Researcher: The target is a MarR family protein from Alphaproteobacteria: MAKSIKKQVGAKVAPEPDTEVDAEKKSSTQRIFGAKVMDHGYTALPNILMRGQKRLGISTTQFNIVAQLMSYWFDPARPPFPSKRDLAQRMGITEQTLRINIKALEERGLVMREQWKTAAGDYGSNRYHLDGLVKALKKLEPDFAEERKERRQSTTLTEKPNARANARNTKGKTDGSPE

The starting minibinder is: SKRDDDMEDDLEHLSSLYGHHEQAAEFAENGAPIGQSPAWFRRQAADYKRRFDATLAEVREKYR

Modeller: All structures and binding outcomes discussed here are computed predictions, not laboratory measurements.

Researcher: The first edit is Gln36Asn, at a binder loop residue with no steady hold on the target. Is this variant predicted to bind more strongly or more weakly than the starting design, our baseline?

Modeller: More weakly, so the edit is dropped. The variant cannot be placed confidently on the target. Asparagine keeps the amide on a shorter side chain, but the contacts don't explain the loss.

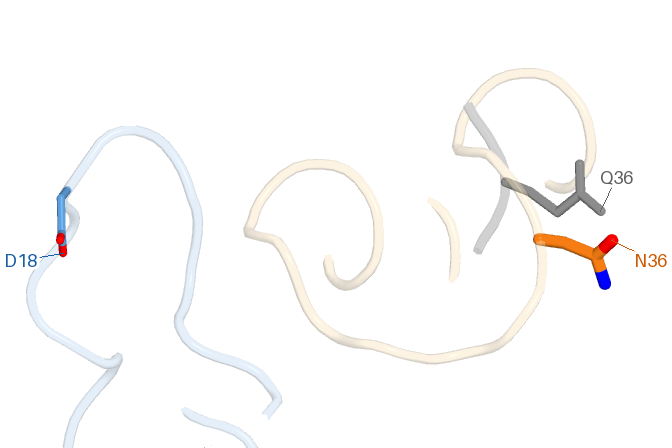
Binder edit Gln36Asn with target Asp18, showing the old side chain in gray, the new one in orange and the target in blue. Only one of the repeated predictions is pictured each time, with dashes for its possible hydrogen bonds; the discussion ignores those that don't recur across predictions.

Researcher: Glu22Arg reverses a charge in the binder's first helix, where the glutamate has no lasting target contact. Is that a predicted improvement or regression in binding?

Modeller: A regression, and the baseline stands. No reliable binding arrangement emerges, and there is no lost contact to account for it.

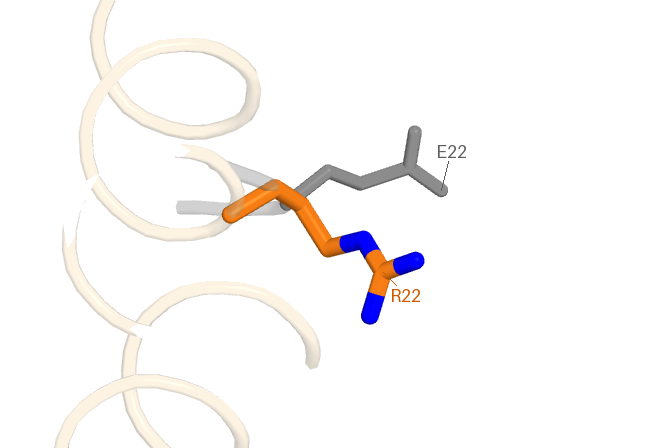
Binder edit Glu22Arg, with no target residue close enough to be drawn.

Researcher: Binder Asp9, also in the first helix, sits near the like charge of target Glu95. Would you rate Asp9Leu as positive, negative or null for predicted affinity?

Modeller: Negative, most likely, so Asp9 stays. The binder's placement becomes uncertain. Any relief from repulsion may be outweighed by putting a hydrophobic side chain in charged surroundings.

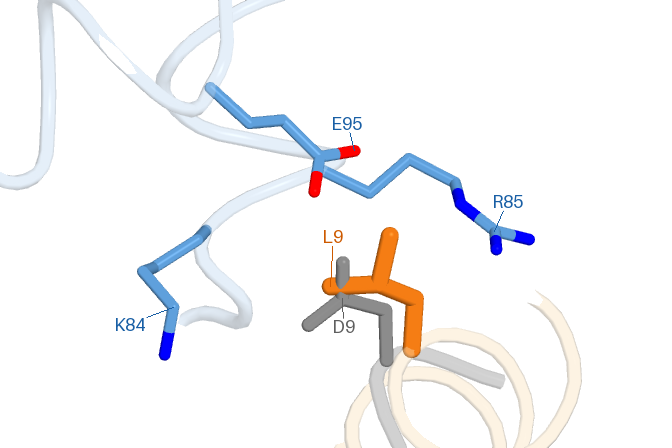
Binder edit Asp9Leu with target Lys84, Arg85 and Glu95.

Researcher: Phe27Val replaces a ring in the binder's first helix that rests against target Phe74. Is the modelled binding stronger or weaker?

Modeller: Weaker, and Phe27 is retained. The complex is no longer well defined. Valine probably cannot match the ring's reach and broad contact surface, and it is also less suited to a helix.

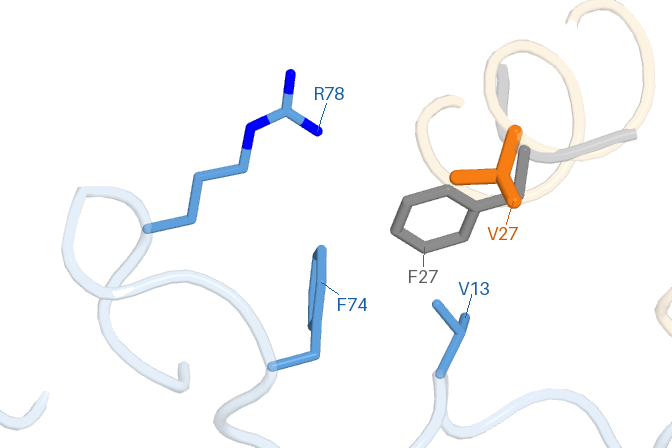
Binder edit Phe27Val, laid onto the earlier design's pose, with target Val13, Phe74 and Arg78.

Researcher: In the same helix, binder His20 lies against target Tyr72 and Phe81. Is His20Gln expected to improve binding or set it back?

Modeller: To improve it, and this variant becomes the baseline. Gln20 touches the same two aromatic residues, so the gain involves no new partner. A flexible, neutral amide may fit against them more comfortably than the histidine ring.

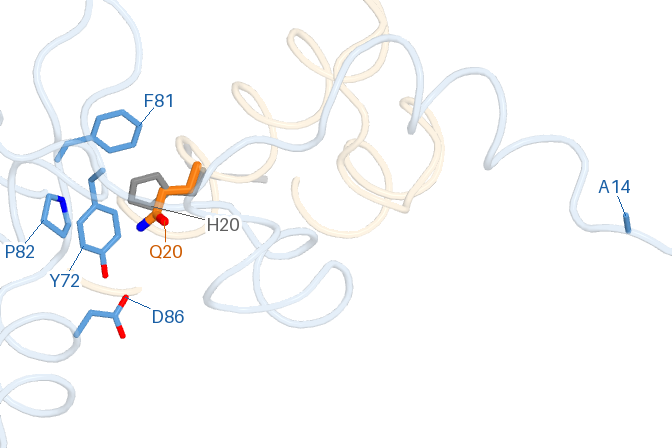
Binder edit His20Gln with target Ala14, Tyr72, Phe81, Pro82 and Asp86.

Researcher: Binder Glu8, early in the first helix, leans on target Tyr123. How does Glu8Arg rate for computed affinity: positive, negative or null?

Modeller: Negative, most likely, so Glu8 remains. Arg8 finds no steady partner on the target. Losing the contact with target Tyr123 is a plausible cause, though the charge reversal could also matter.

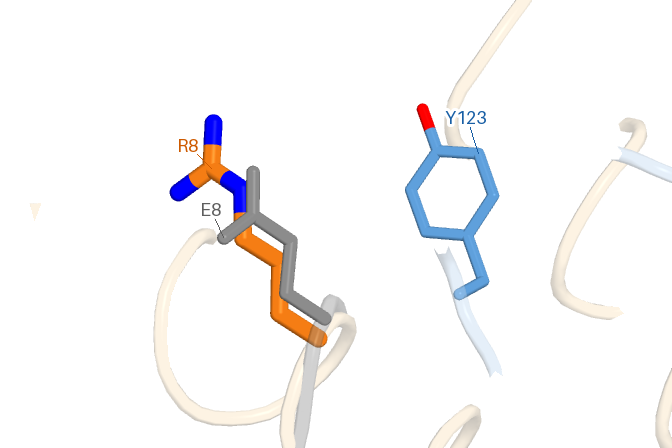
Binder edit Glu8Arg with target Tyr123.

Researcher: Now Glu22Arg is applied to the baseline carrying Gln20, where binder Glu22 still has no regular target partner. Is this a stronger or weaker binder in the predictions?

Modeller: A far weaker one, and the edit is discarded. The variant has no dependable position on the target. The contacts offer no explanation, though the charge might matter within the binder itself.

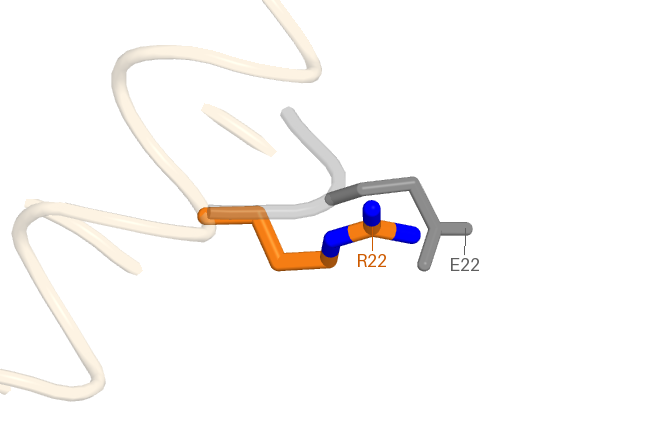
Binder edit Glu22Arg, with no target residue near enough to show.

Researcher: And Gln36Asn on this baseline, with the binder's loop glutamine still making no consistent target contact? Is that an improvement or a regression in modelled binding?

Modeller: Neither; it performs about on par, and the baseline keeps Gln36. The binder shifts on the target, but Asn36 gains no steady contact. The cost of this edit seems to depend on the rest of the sequence.

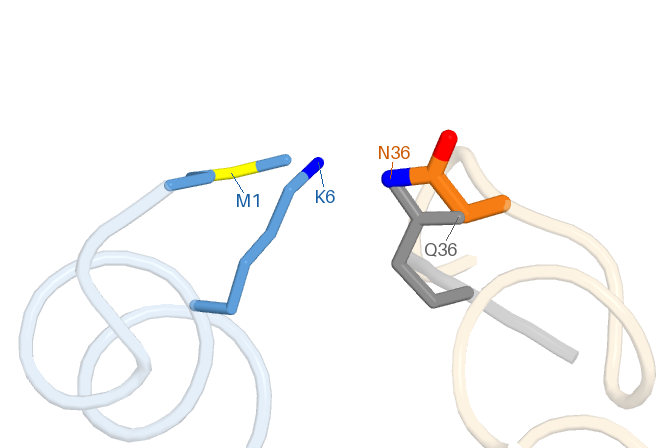
Binder edit Gln36Asn with target Met1 and Lys6.

Researcher: Ser15, in the binder's first helix, hydrogen-bonds to the backbone of target Ser125. Rate Ser15Ala as positive, negative or null for expected affinity.

Modeller: Strongly negative, most likely, so Ser15 stays. No convincing complex is predicted. Alanine favors helices but lacks the hydroxyl, which suggests that this small hydrogen bond helps hold the binder in place.

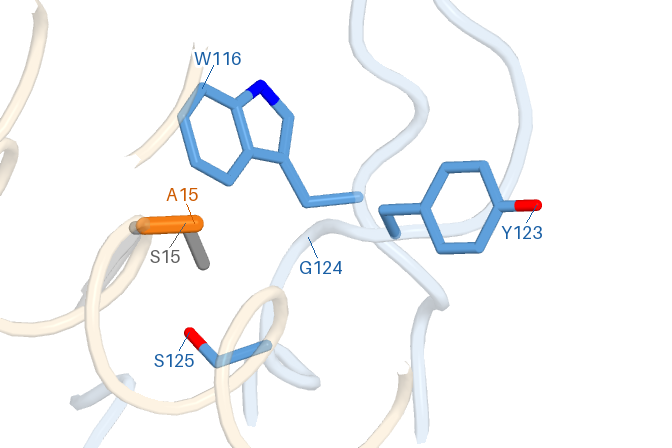
Binder edit Ser15Ala with target Trp116, Tyr123, Gly124 and Ser125.

Researcher: Nearby in that helix, binder Leu17 only grazes target Asp86. Does Leu17Asp give a stronger or weaker predicted binder?

Modeller: A much weaker one, leaving the baseline unchanged. Where the variant would sit is unclear. The new carboxylate probably repels target Asp86, and trading leucine for aspartate may also destabilize the helix.

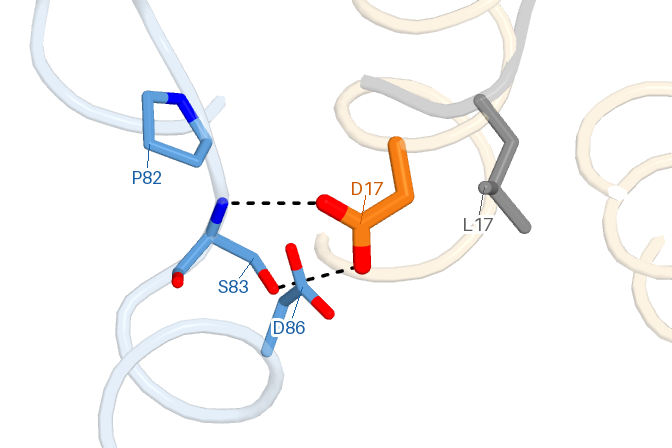
Binder edit Leu17Asp with target Pro82, Ser83 and Asp86.

Researcher: His21Tyr changes a residue in the binder's first helix that has no sustained target contact. Is computed binding improved or set back?

Modeller: Greatly improved, and the baseline now carries both His20Gln and His21Tyr. Tyr21 makes no steady target contact either, but the binder shifts. Its Phe27 now meets target Arg78, its Pro33 rests on target Asp75, and its Ile34 forms a backbone-to-backbone hydrogen bond with target Phe74. Meanwhile, target Tyr123 loses its packing with binder Leu11 and Phe52 and its backbone hydrogen bond with binder Glu12. The effect appears indirect: the larger ring may adjust the binder's own packing so that the loop reaches the target.

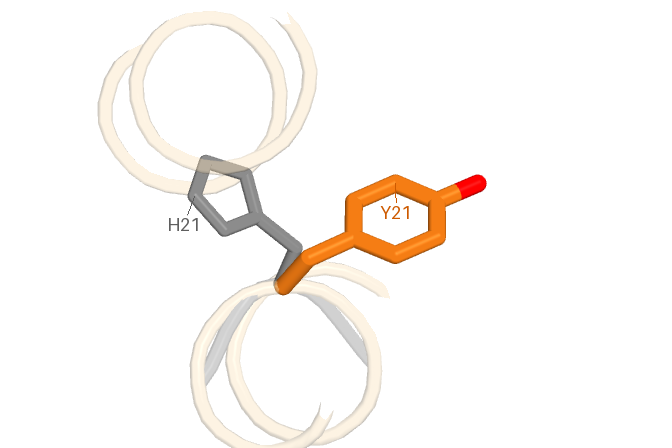
Binder edit His21Tyr, with no target residue close enough to be drawn.

Researcher: With binder Phe27 against target Phe74 and Arg78, is Phe27Tyr positive, negative or null for predicted affinity?

Modeller: Strongly negative, most likely, so phenylalanine is kept. The binding arrangement becomes unreliable. The added hydroxyl may crowd the site or be buried without a partner. Together with the valine result, this suggests a need for a nonpolar ring of about phenylalanine's size.

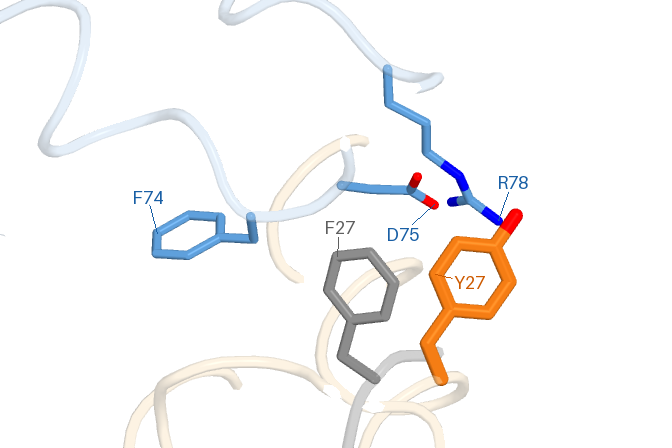
Binder edit Phe27Tyr, laid onto the earlier design's pose, with target Phe74, Asp75 and Arg78.

Researcher: In this baseline, Gln36 in the binder's loop hydrogen-bonds to the backbone of target Tyr42. Is the Gln36Glu variant expected to bind more strongly or more weakly?

Modeller: Far more weakly, and it is set aside. Glu36 has no steady target contact, and the binder moves. Its Leu11 and Leu56 settle against target Tyr123, while the contacts gained by binder Phe27, Pro33 and Ile34 with His21Tyr disappear. Glutamate has nearly glutamine's shape, but it is charged and cannot donate a hydrogen bond, which may release the loop in this arrangement.

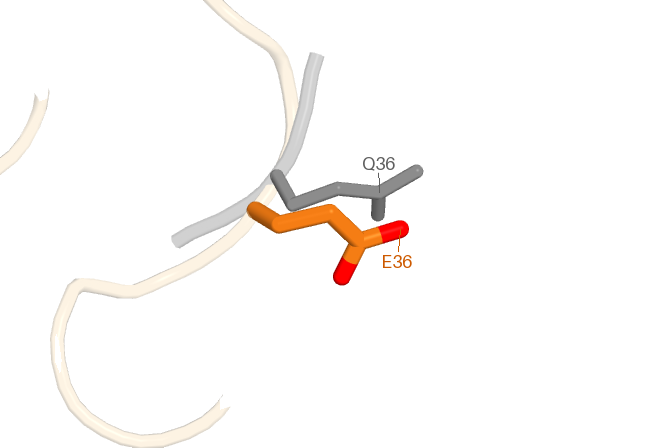
Binder edit Gln36Glu, with the old binder laid onto the new pose and no target residue near enough to show.

Researcher: Gln20His restores the starting residue where binder Gln20 now touches target Phe81. With Tyr21 present, is that a predicted improvement or regression?

Modeller: A large regression, so Gln20 stays. The variant cannot be positioned with confidence. His21Tyr alone therefore seems insufficient, and glutamine is favored over histidine in both settings, perhaps because it adapts better to the target's aromatic surface.

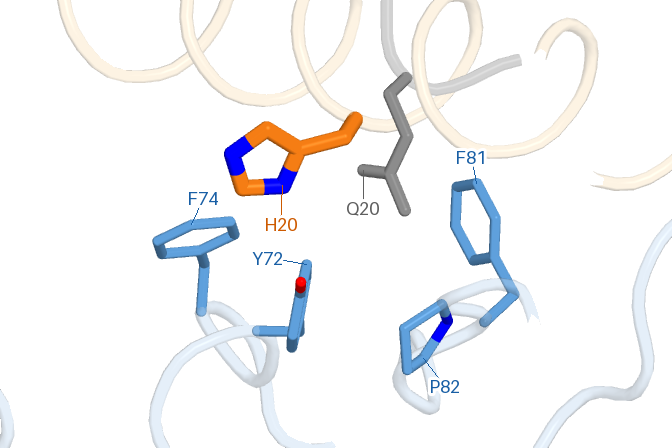
Binder edit Gln20His with target Tyr72, Phe74, Phe81 and Pro82.

Researcher: Binder Leu17 still just brushes target Asp86. On this baseline, how does Leu17Asp rate for modelled affinity: positive, negative or null?

Modeller: Strongly negative, most likely, and Leu17 is retained. Again no trustworthy complex emerges. Charge repulsion or a less stable helix would fit the result on both baselines.

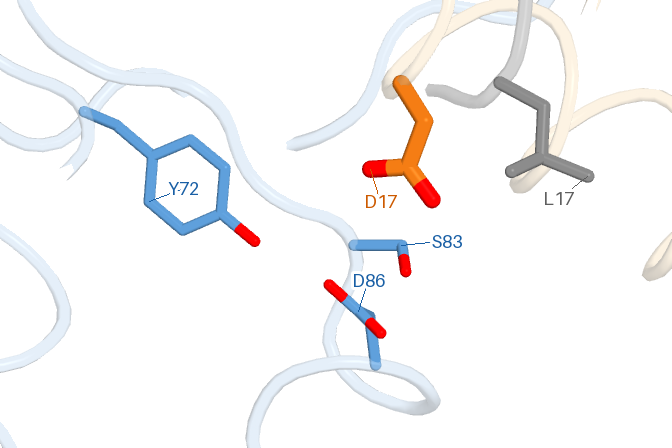
Binder edit Leu17Asp with target Tyr72, Ser83 and Asp86.

Researcher: Which design is best overall?

Modeller: The one with His20Gln and His21Tyr, which has a confidently modelled interface and is predicted to bind far better than the start: SKRDDDMEDDLEHLSSLYGQYEQAAEFAENGAPIGQSPAWFRRQAADYKRRFDATLAEVREKYR

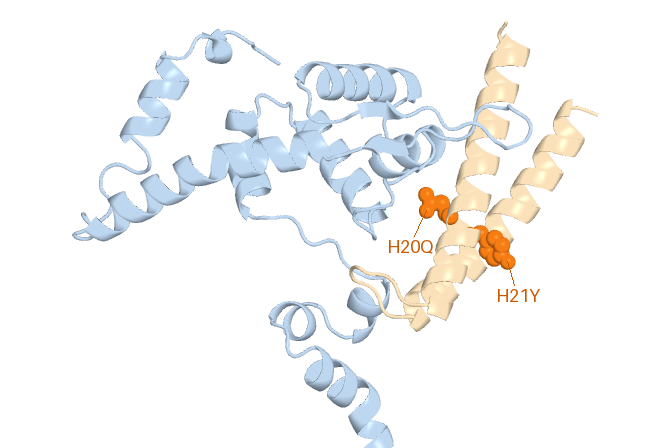
The whole final complex, with the target in pale blue, the binder in pale orange and the His20Gln and His21Tyr side chains as orange spheres.

Researcher: What does this target want from a binder?

Modeller: The predictions favor a helix that offers hydrogen bonds to exposed target backbone: binder Ser15 to target Ser125, binder Ser16 to target Phe81 and Ser83, and binder Glu12 to target Lys84. Complementary charges surround these. Binder Asp10, Glu12 and Glu26 pair with target Arg85, Lys84 and Arg78, and binder Arg43 and Arg51 with target Asp39 and Asp86, although no variant tests those pairs.

Target Phe74 gathers hydrophobic side chains from binder Phe27, Ile34, Trp40 and Phe41. On the binder, the predictions favor a plain aromatic ring at 27, glutamine at 20 against target Phe81, and a neutral amide at 36 reaching target Tyr42. They also favor tyrosine at 21 alongside Gln20, even without a target contact of its own.

They disfavor removing the binder's Ser15 hydroxyl, shrinking or hydroxylating its Phe27, placing acids at 17 or 36, swapping its Glu8 or Glu22 for arginine, and replacing its Asp9 with leucine. A binder position with little or no target contact is not necessarily free to change.